# A nanobody against a Parabacteroides winged helix-turn-helix protein

Our target is a winged helix-turn-helix domain-containing protein from Parabacteroides.

Here is the target sequence: MFTVRIAINVKVLLIIHFETIYQSYNNTSMNKQIIGKNAGILWRFLNTDAHKKWQLAEVKKGTGLDDMELASAIGWLAREDKIQFELQHSSGKDKIAYVYLMLNVYF

And here is the starting nanobody, numbered sequentially along the chain: QLQLVESGGGLVQAGGSLRLSCTASGSTASMGWFRQGPGKEREFVAYITSDGDLTYYADSVKGRFTISRDNAKNTLYLQMNSLKSEDTAVYYCAAKYFYYHRIYKVWGKGTRVTVSS

This is the structural model for those sequences.
Amino acid sequence: MFTVRIAINVKVLLIIHFETIYQSYNNTSMNKQIIGKNAGILWRFLNTDAHKKWQLAEVKKGTGLDDMELASAIGWLAREDKIQFELQHSSGKDKIAYVYLMLNVYF
Amino acid sequence: QLQLVESGGGLVQAGGSLRLSCTASGSTASMGWFRQGPGKEREFVAYITSDGDLTYYADSVKGRFTISRDNAKNTLYLQMNSLKSEDTAVYYCAAKYFYYHRIYKVWGKGTRVTVSS
């Protein structure tokens, strides 16, 4: 009787620990995992037309990412040397005009 | 799921011309033509960007084939001139598109081109 109670409690504790780890991961606010996920979305979008220099407005519309999400995803991919971007200098300020793949992938 | 339907294949004499069409059931990004000759691996023929600005060709077809697209009709074209017997193949249309954060690549069922000597 007492031995069975101990064995059941260990199994329950393992399930609780797994759920706790899973909840902690899922409750993470804006962070590197979310930025990495958005970078993946951006990467896959650019690869639909791998040889194109994309205007930033086209990328925003096609991915559905907002300005903050897109900027952080661009930064992530640029840090990984996967994309390039071109700036347009106007009125003393730089704006991202184009985003494109660093290495062209054939169809 | 997006679908591609090729048309325009047939029998043609060497030196002749054919125009292939491929109609997509919806909007696509980049598109291309591939072909598979008898006993051969499928090979690249031509590629066009989503806006039509850039085109690429296999060396074996440069100067003879022209890829183009009409995005209002969701249609891709391949104009094939100065056809040779080695152009005999089943020609496949391919397209990429983006849907719910995923990239998809789709193929048509192909259209047969036979070039007689």

Every structure and every verdict on binding here comes from computation, and none from experiment.

## The contact with the target's Phe107

Let's begin with Lys105→Gly, made in the starting nanobody, which is our template until a mutant outranks it. The binder's Lys105 lies against Phe107, the target's C-terminal residue in this sequence. The mutation is predicted to be strongly deleterious, and the mutant cannot be placed reliably on the target. Lysine has a long hydrocarbon stem beneath its charge, and that stem probably gives the aromatic ring a cover that glycine cannot.

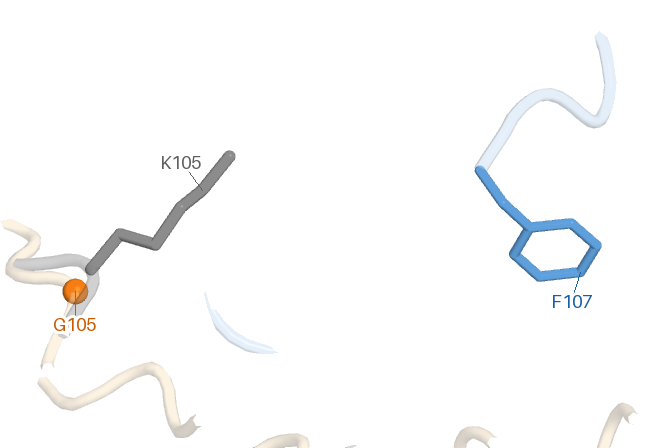
Lys105→Gly beside the target's Phe107, with the old side chain in gray, the new residue in orange and target residues in blue. The close-ups each come from a single predicted structure, whose polar contacts are dashed; only those that persist from model to model count as bonds in the text.

Now take Ala95→Lys, where the binder's alanine only grazes the same target ring. Predicted binding is far weaker than the template's. No dependable bound structure emerges, and so faint a contact explains little. Perhaps a long, charged side chain has no room here and disturbs the nanobody itself.

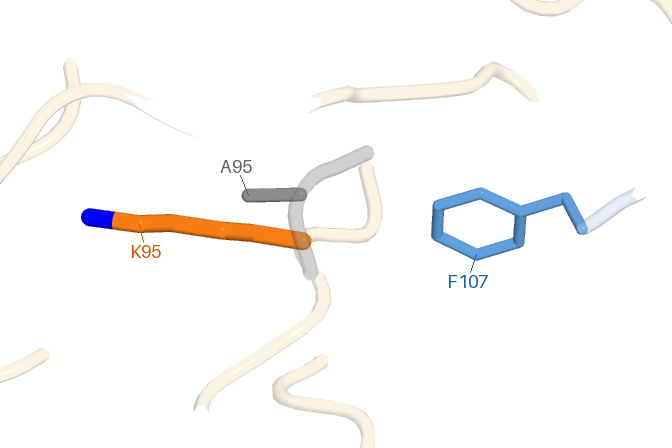
Ala95→Lys, shown with the target's Phe107.

## Along the target's Arg44 helix and Asp49 loop

Our next mutant pairs His101→Gly with Lys105→Asp. The binder's His101 rests on the target's Ile41, makes a backbone hydrogen bond to its Arg44, and hydrogen-bonds to the backbone of its Thr63. Lys105, remember, meets the target's Phe107. Together the mutations bring a large predicted loss, and the new contacts are uncertain. Glycine removes the histidine ring, while aspartate shortens the lysine and reverses its charge. Either could be responsible.

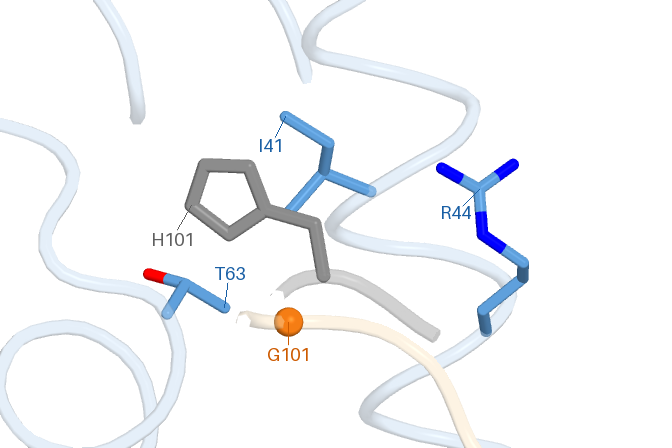
His101→Gly laid onto the template's pose, with the target's Ile41, Arg44 and Thr63.

What about Tyr56→His with His101→Thr? The binder's Tyr56 leans on the target's His51, and His101 has the partners we just met. Predicted affinity is lower than the template's, though the drop is less severe than the earlier ones. We get no trustworthy view of the complex. Both side chains shrink, so either might fall short of its partners.

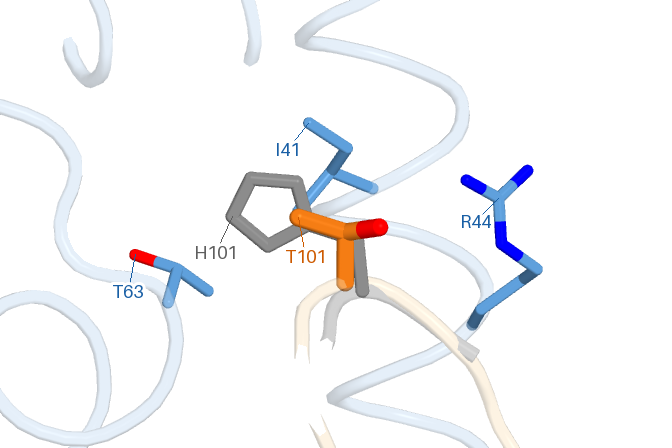
His101→Thr near the target's Ile41, Arg44 and Thr63.

With Thr49→Lys, watch the numbering, because the binder's Thr49 sits against the target's Asp49, in the loop just after the helix. The predicted loss is large, and the mutant has no well-defined binding position. You might expect lysine to pair with aspartate, but opposite charges help only when the geometry fits. The spot may be too tight for lysine, and the target's nearby Lys52 could repel it.

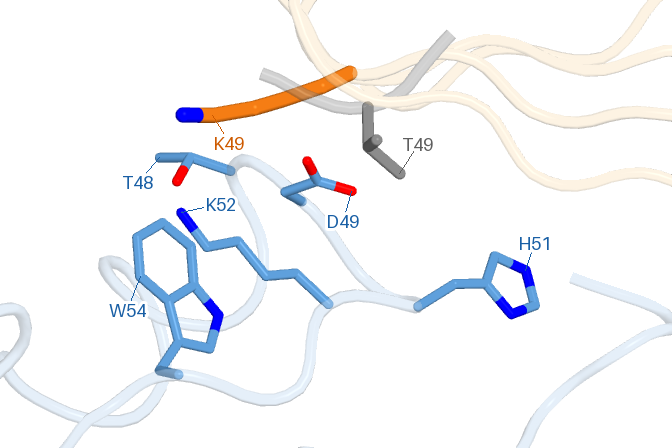
Thr49→Lys with the target's Thr48, Asp49, His51, Lys52 and Trp54.

Next comes Phe98→Asp. The binder's phenylalanine spreads across the target's Arg44, Phe45, Thr48 and Gly62. This mutation is predicted to be highly deleterious. Without a reliable structure we can only infer why: a broad nonpolar ring suits this helical surface, whereas a small carboxylate covers less of it and is costly to pull out of water.

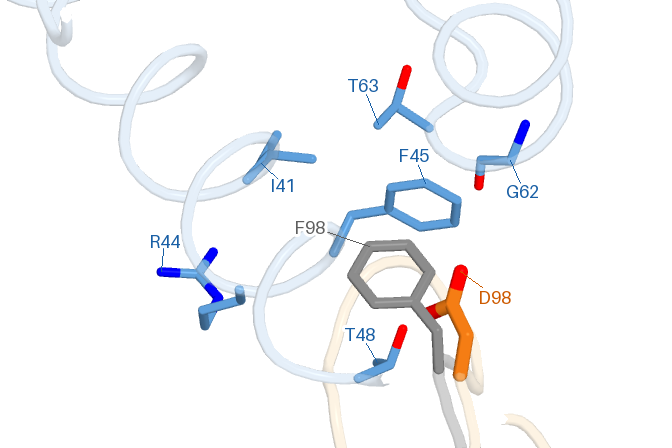
Phe98→Asp laid onto the template's pose, among target residues including Arg44, Phe45, Thr48 and Gly62.

Consider Phe98→Leu together with Ala29→Gly. The binder's Ala29 touches the target's Thr48, which is also one of Phe98's partners. Predicted binding is much weaker, and how this mutant would sit is unclear. Leucine is nonpolar but lacks the flat ring, and glycine gives up a methyl group while loosening the backbone. We cannot separate the two effects.

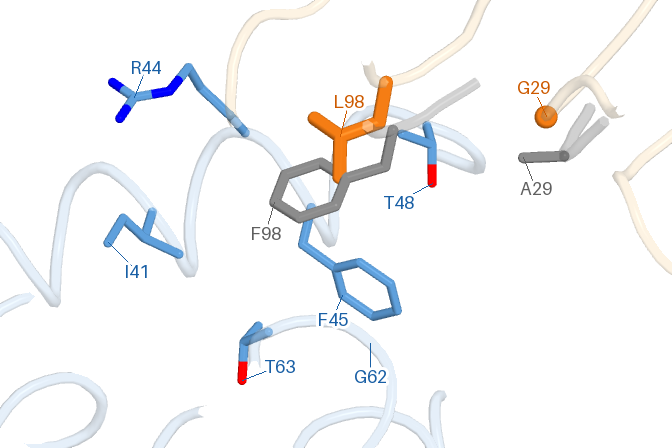
Phe98→Leu and Ala29→Gly, with target residues including Arg44, Phe45 and Thr48.

Back at the loop, we have Ser50→Asn. The binder's serine nestles against the target's Asp49 and hydrogen-bonds to it through both backbone and side chain. Predicted affinity is far lower, with no convincing arrangement of the two proteins. Asparagine can form hydrogen bonds too, so the likely issue is reach: its longer amide may not fit where the short hydroxyl does.

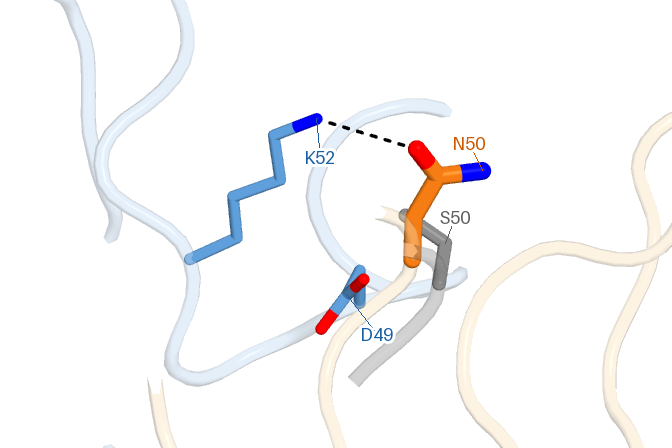
Ser50→Asn beside the target's Asp49 and Lys52.

Now combine Thr49→Ser with His101→Gly. In the template, the threonine touches the target's Asp49, and the histidine links its Ile41, Arg44 and Thr63. The result is a large predicted loss, and the contacts cannot be read with confidence. Removing a whole ring is chemically more drastic than removing a methyl group, but this pair alone cannot tell us which matters.

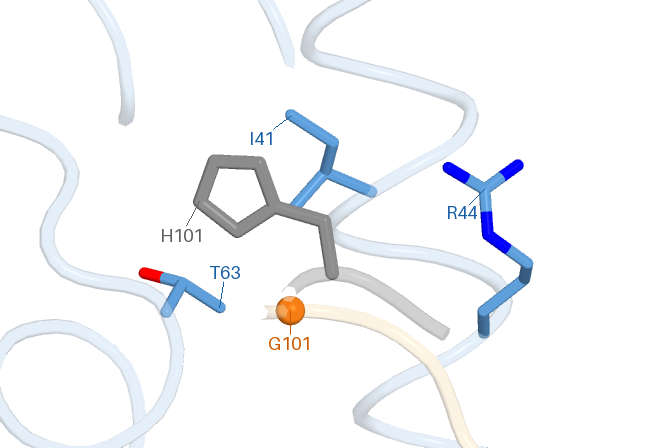
His101→Gly overlaid on the template's pose, facing the target's Ile41, Arg44 and Thr63.

## Around the target's Arg44 and Lys52

Let's turn to Arg102→Gln. The binder's arginine just brushes the target's Arg44. The mutation is predicted to be beneficial, so Gln102 joins the template. Glutamine makes the same glancing contact, which means the contacts don't explain the gain. One plausible reading is that a neutral side chain relieves repulsion between two neighboring arginines.

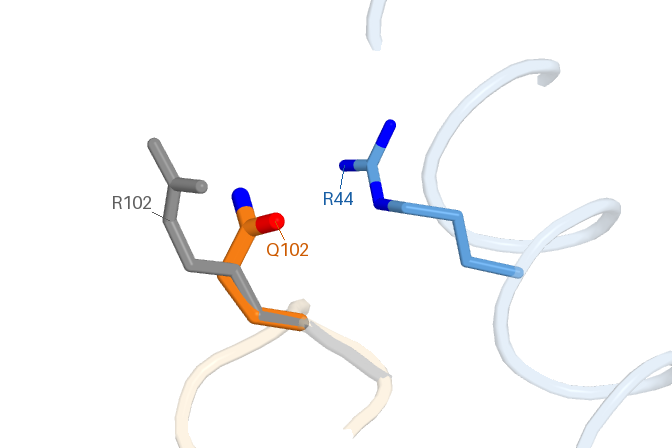
Arg102→Gln next to the target's Arg44.

On that template come Thr49→Gln and Asp51→Arg. The binder's Thr49 meets the target's Asp49, while the binder's Asp51 forms a salt bridge with the target's Lys52. Predicted binding is far weaker. In the model, Gln49 touches both of those target residues, and Arg51 puts a positive charge close to the lysine. Turning attraction into repulsion is a likely cause, although the bulkier glutamine may contribute.

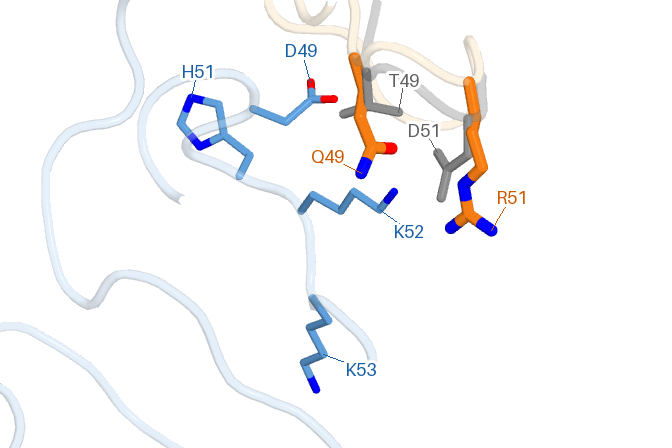
Thr49→Gln and Asp51→Arg with the target's Asp49, His51, Lys52 and Lys53.

Here is Phe98→Tyr with Gln102→Arg. In this template, Phe98 covers the target's Arg44, Phe45 and Thr48, and Gln102 skims that same arginine. The pair is predicted to be strongly deleterious, and no reliable complex emerges. Restoring Arg102 gives back the earlier gain, but this loss is larger, which suggests that tyrosine costs something too. Its hydroxyl may lack room or a hydrogen-bond partner.

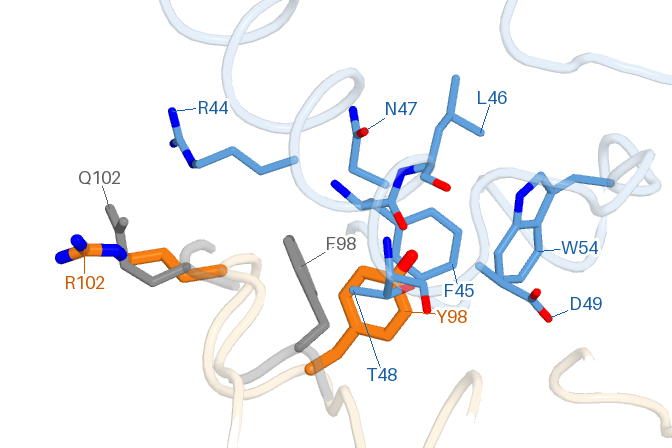
Phe98→Tyr and Gln102→Arg laid onto the template's pose, with target residues including Arg44, Phe45 and Thr48.

Suppose Gln102→Arg comes with His101→Tyr. Both template residues meet the target's Arg44, and the histidine also reaches its Ile41 and Thr63. Predicted affinity is lower. Tyr101 keeps the contact with Ile41 and the backbone hydrogen bond to Arg44, but loses the bond to Thr63. That may matter, yet the return of Arg102 could account for the drop by itself.

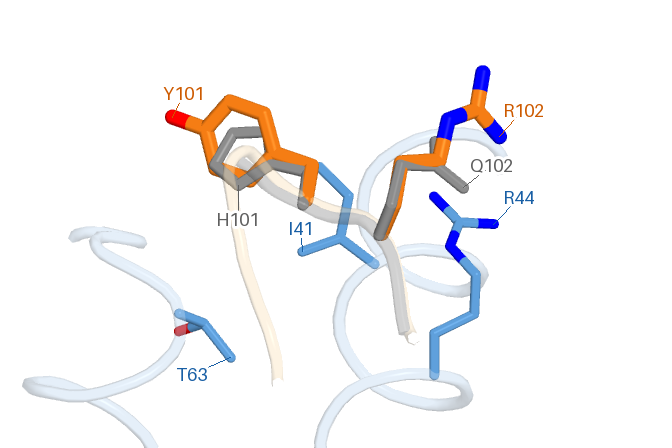
His101→Tyr and Gln102→Arg near the target's Ile41, Arg44 and Thr63.

Now we see His101→Gly alone, replacing the residue that spans those same target partners. The predicted loss is large, and the mutant's position on the target is unresolved. This time the effect belongs to one mutation, probably because glycine has no side chain to offer Ile41 or Thr63. It could also be enough to explain the earlier pairs containing Gly101.

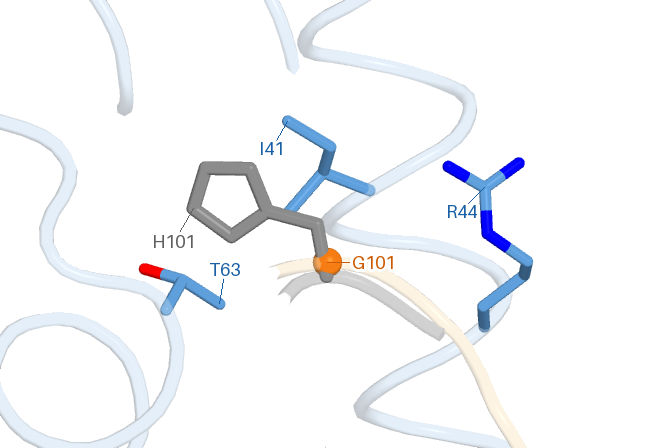
His101→Gly with the target's Ile41, Arg44 and Thr63.

Another mutant joins Thr49→Ser to Ile103→Leu. The binder's Thr49 lies against the target's Asp49, and Ile103 rests on the target's Arg44, Asn47 and Thr48. Predicted binding is stronger, and both mutations enter the template. Ser49 now only grazes the aspartate, while Leu103 keeps isoleucine's partners. Leucine's different branching may suit the helix, or serine may ease crowding at the loop, but neither is tested alone.

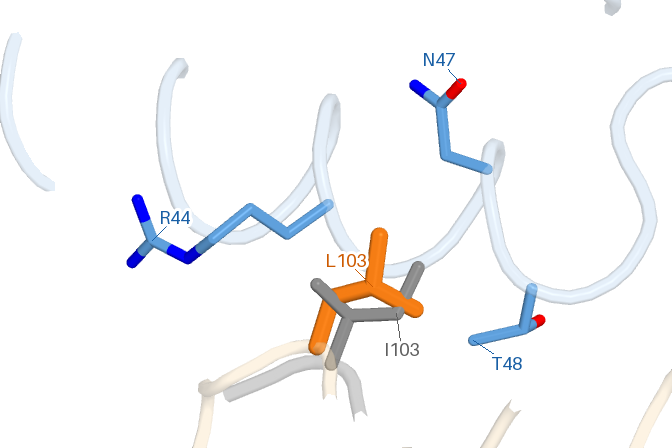
Ile103→Leu against the target's Arg44, Asn47 and Thr48.

## The target's His51 and aromatic tail

Consider Tyr47→Arg. The binder's tyrosine sits against the target's His51 and Phe107. The mutation gives a predicted gain, and the template takes on Arg47. The arginine stays against His51, adds a hydrogen bond to it, and bonds to the backbone of the target's Tyr106. Elsewhere, the binder's Lys96 gains a hydrogen bond to the target's Asn47, while the binder's Tyr56 leaves His51. Arginine's reach and hydrogen-bond donors seem to outweigh the aromatic contacts given up.

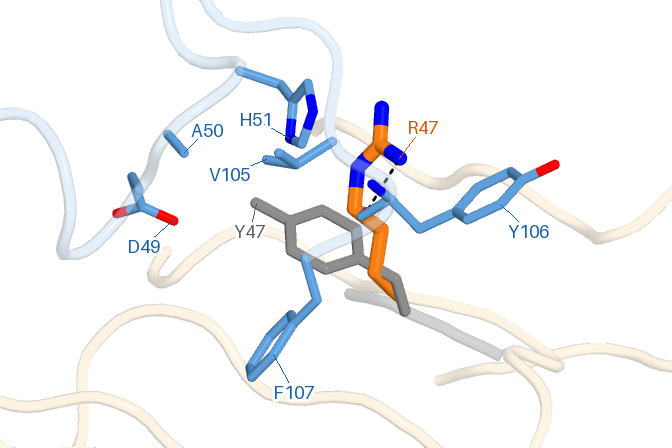
Tyr47→Arg among target residues including His51, Tyr106 and Phe107.

## The interface as a whole

The best design of the series carries Tyr47→Arg, Thr49→Ser, Arg102→Gln and Ile103→Leu, and its predicted affinity is far higher than the starting nanobody's. Its interface is modelled with confidence.

Here is its sequence: QLQLVESGGGLVQAGGSLRLSCTASGSTASMGWFRQGPGKEREFVARISSDGDLTYYADSVKGRFTISRDNAKNTLYLQMNSLKSEDTAVYYCAAKYFYYHQLYKVWGKGTRVTVSS

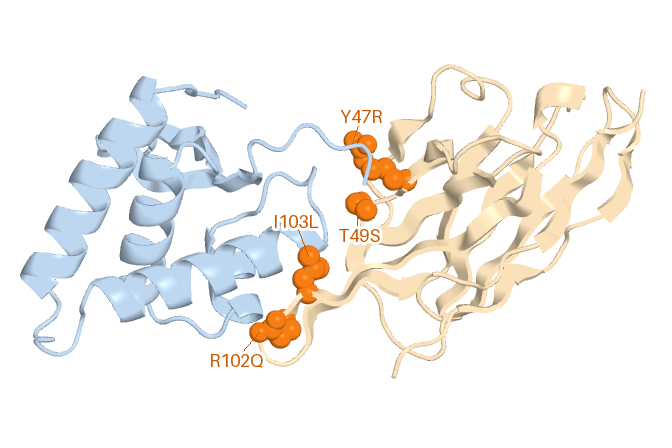
The whole final complex, with the target in pale blue, the binder in pale orange and the side chains that differ from the start as orange spheres.

So what does this target want? Along its helix, the predictions favor nonpolar shapes from the binder: phenylalanine at 98 and an aliphatic side chain at 103, leucine in the best design. Beside them, they favor His101, bridging the target's Ile41 and Thr63, and neutral glutamine over arginine at 102. The binder's Ala29, Ser30 and Lys96 also hold the end of that helix, though none is tested alone.

At the target's Asp49 loop, the predictions favor small hydroxyl side chains at binder positions 49 and 50, and probably an acid at 51 facing the target's Lys52. Toward the tail, they favor a long hydrogen-bond donor, arginine, at binder position 47, with the binder's Phe34, Ala94, Lys96 and Lys105 gathered around the target's Phe107.

As for what to avoid in the binder, the predictions argue most clearly against glycine at 101 or 105, aspartate at 98, lysine at 49 or 95, and lengthening Ser50 to asparagine.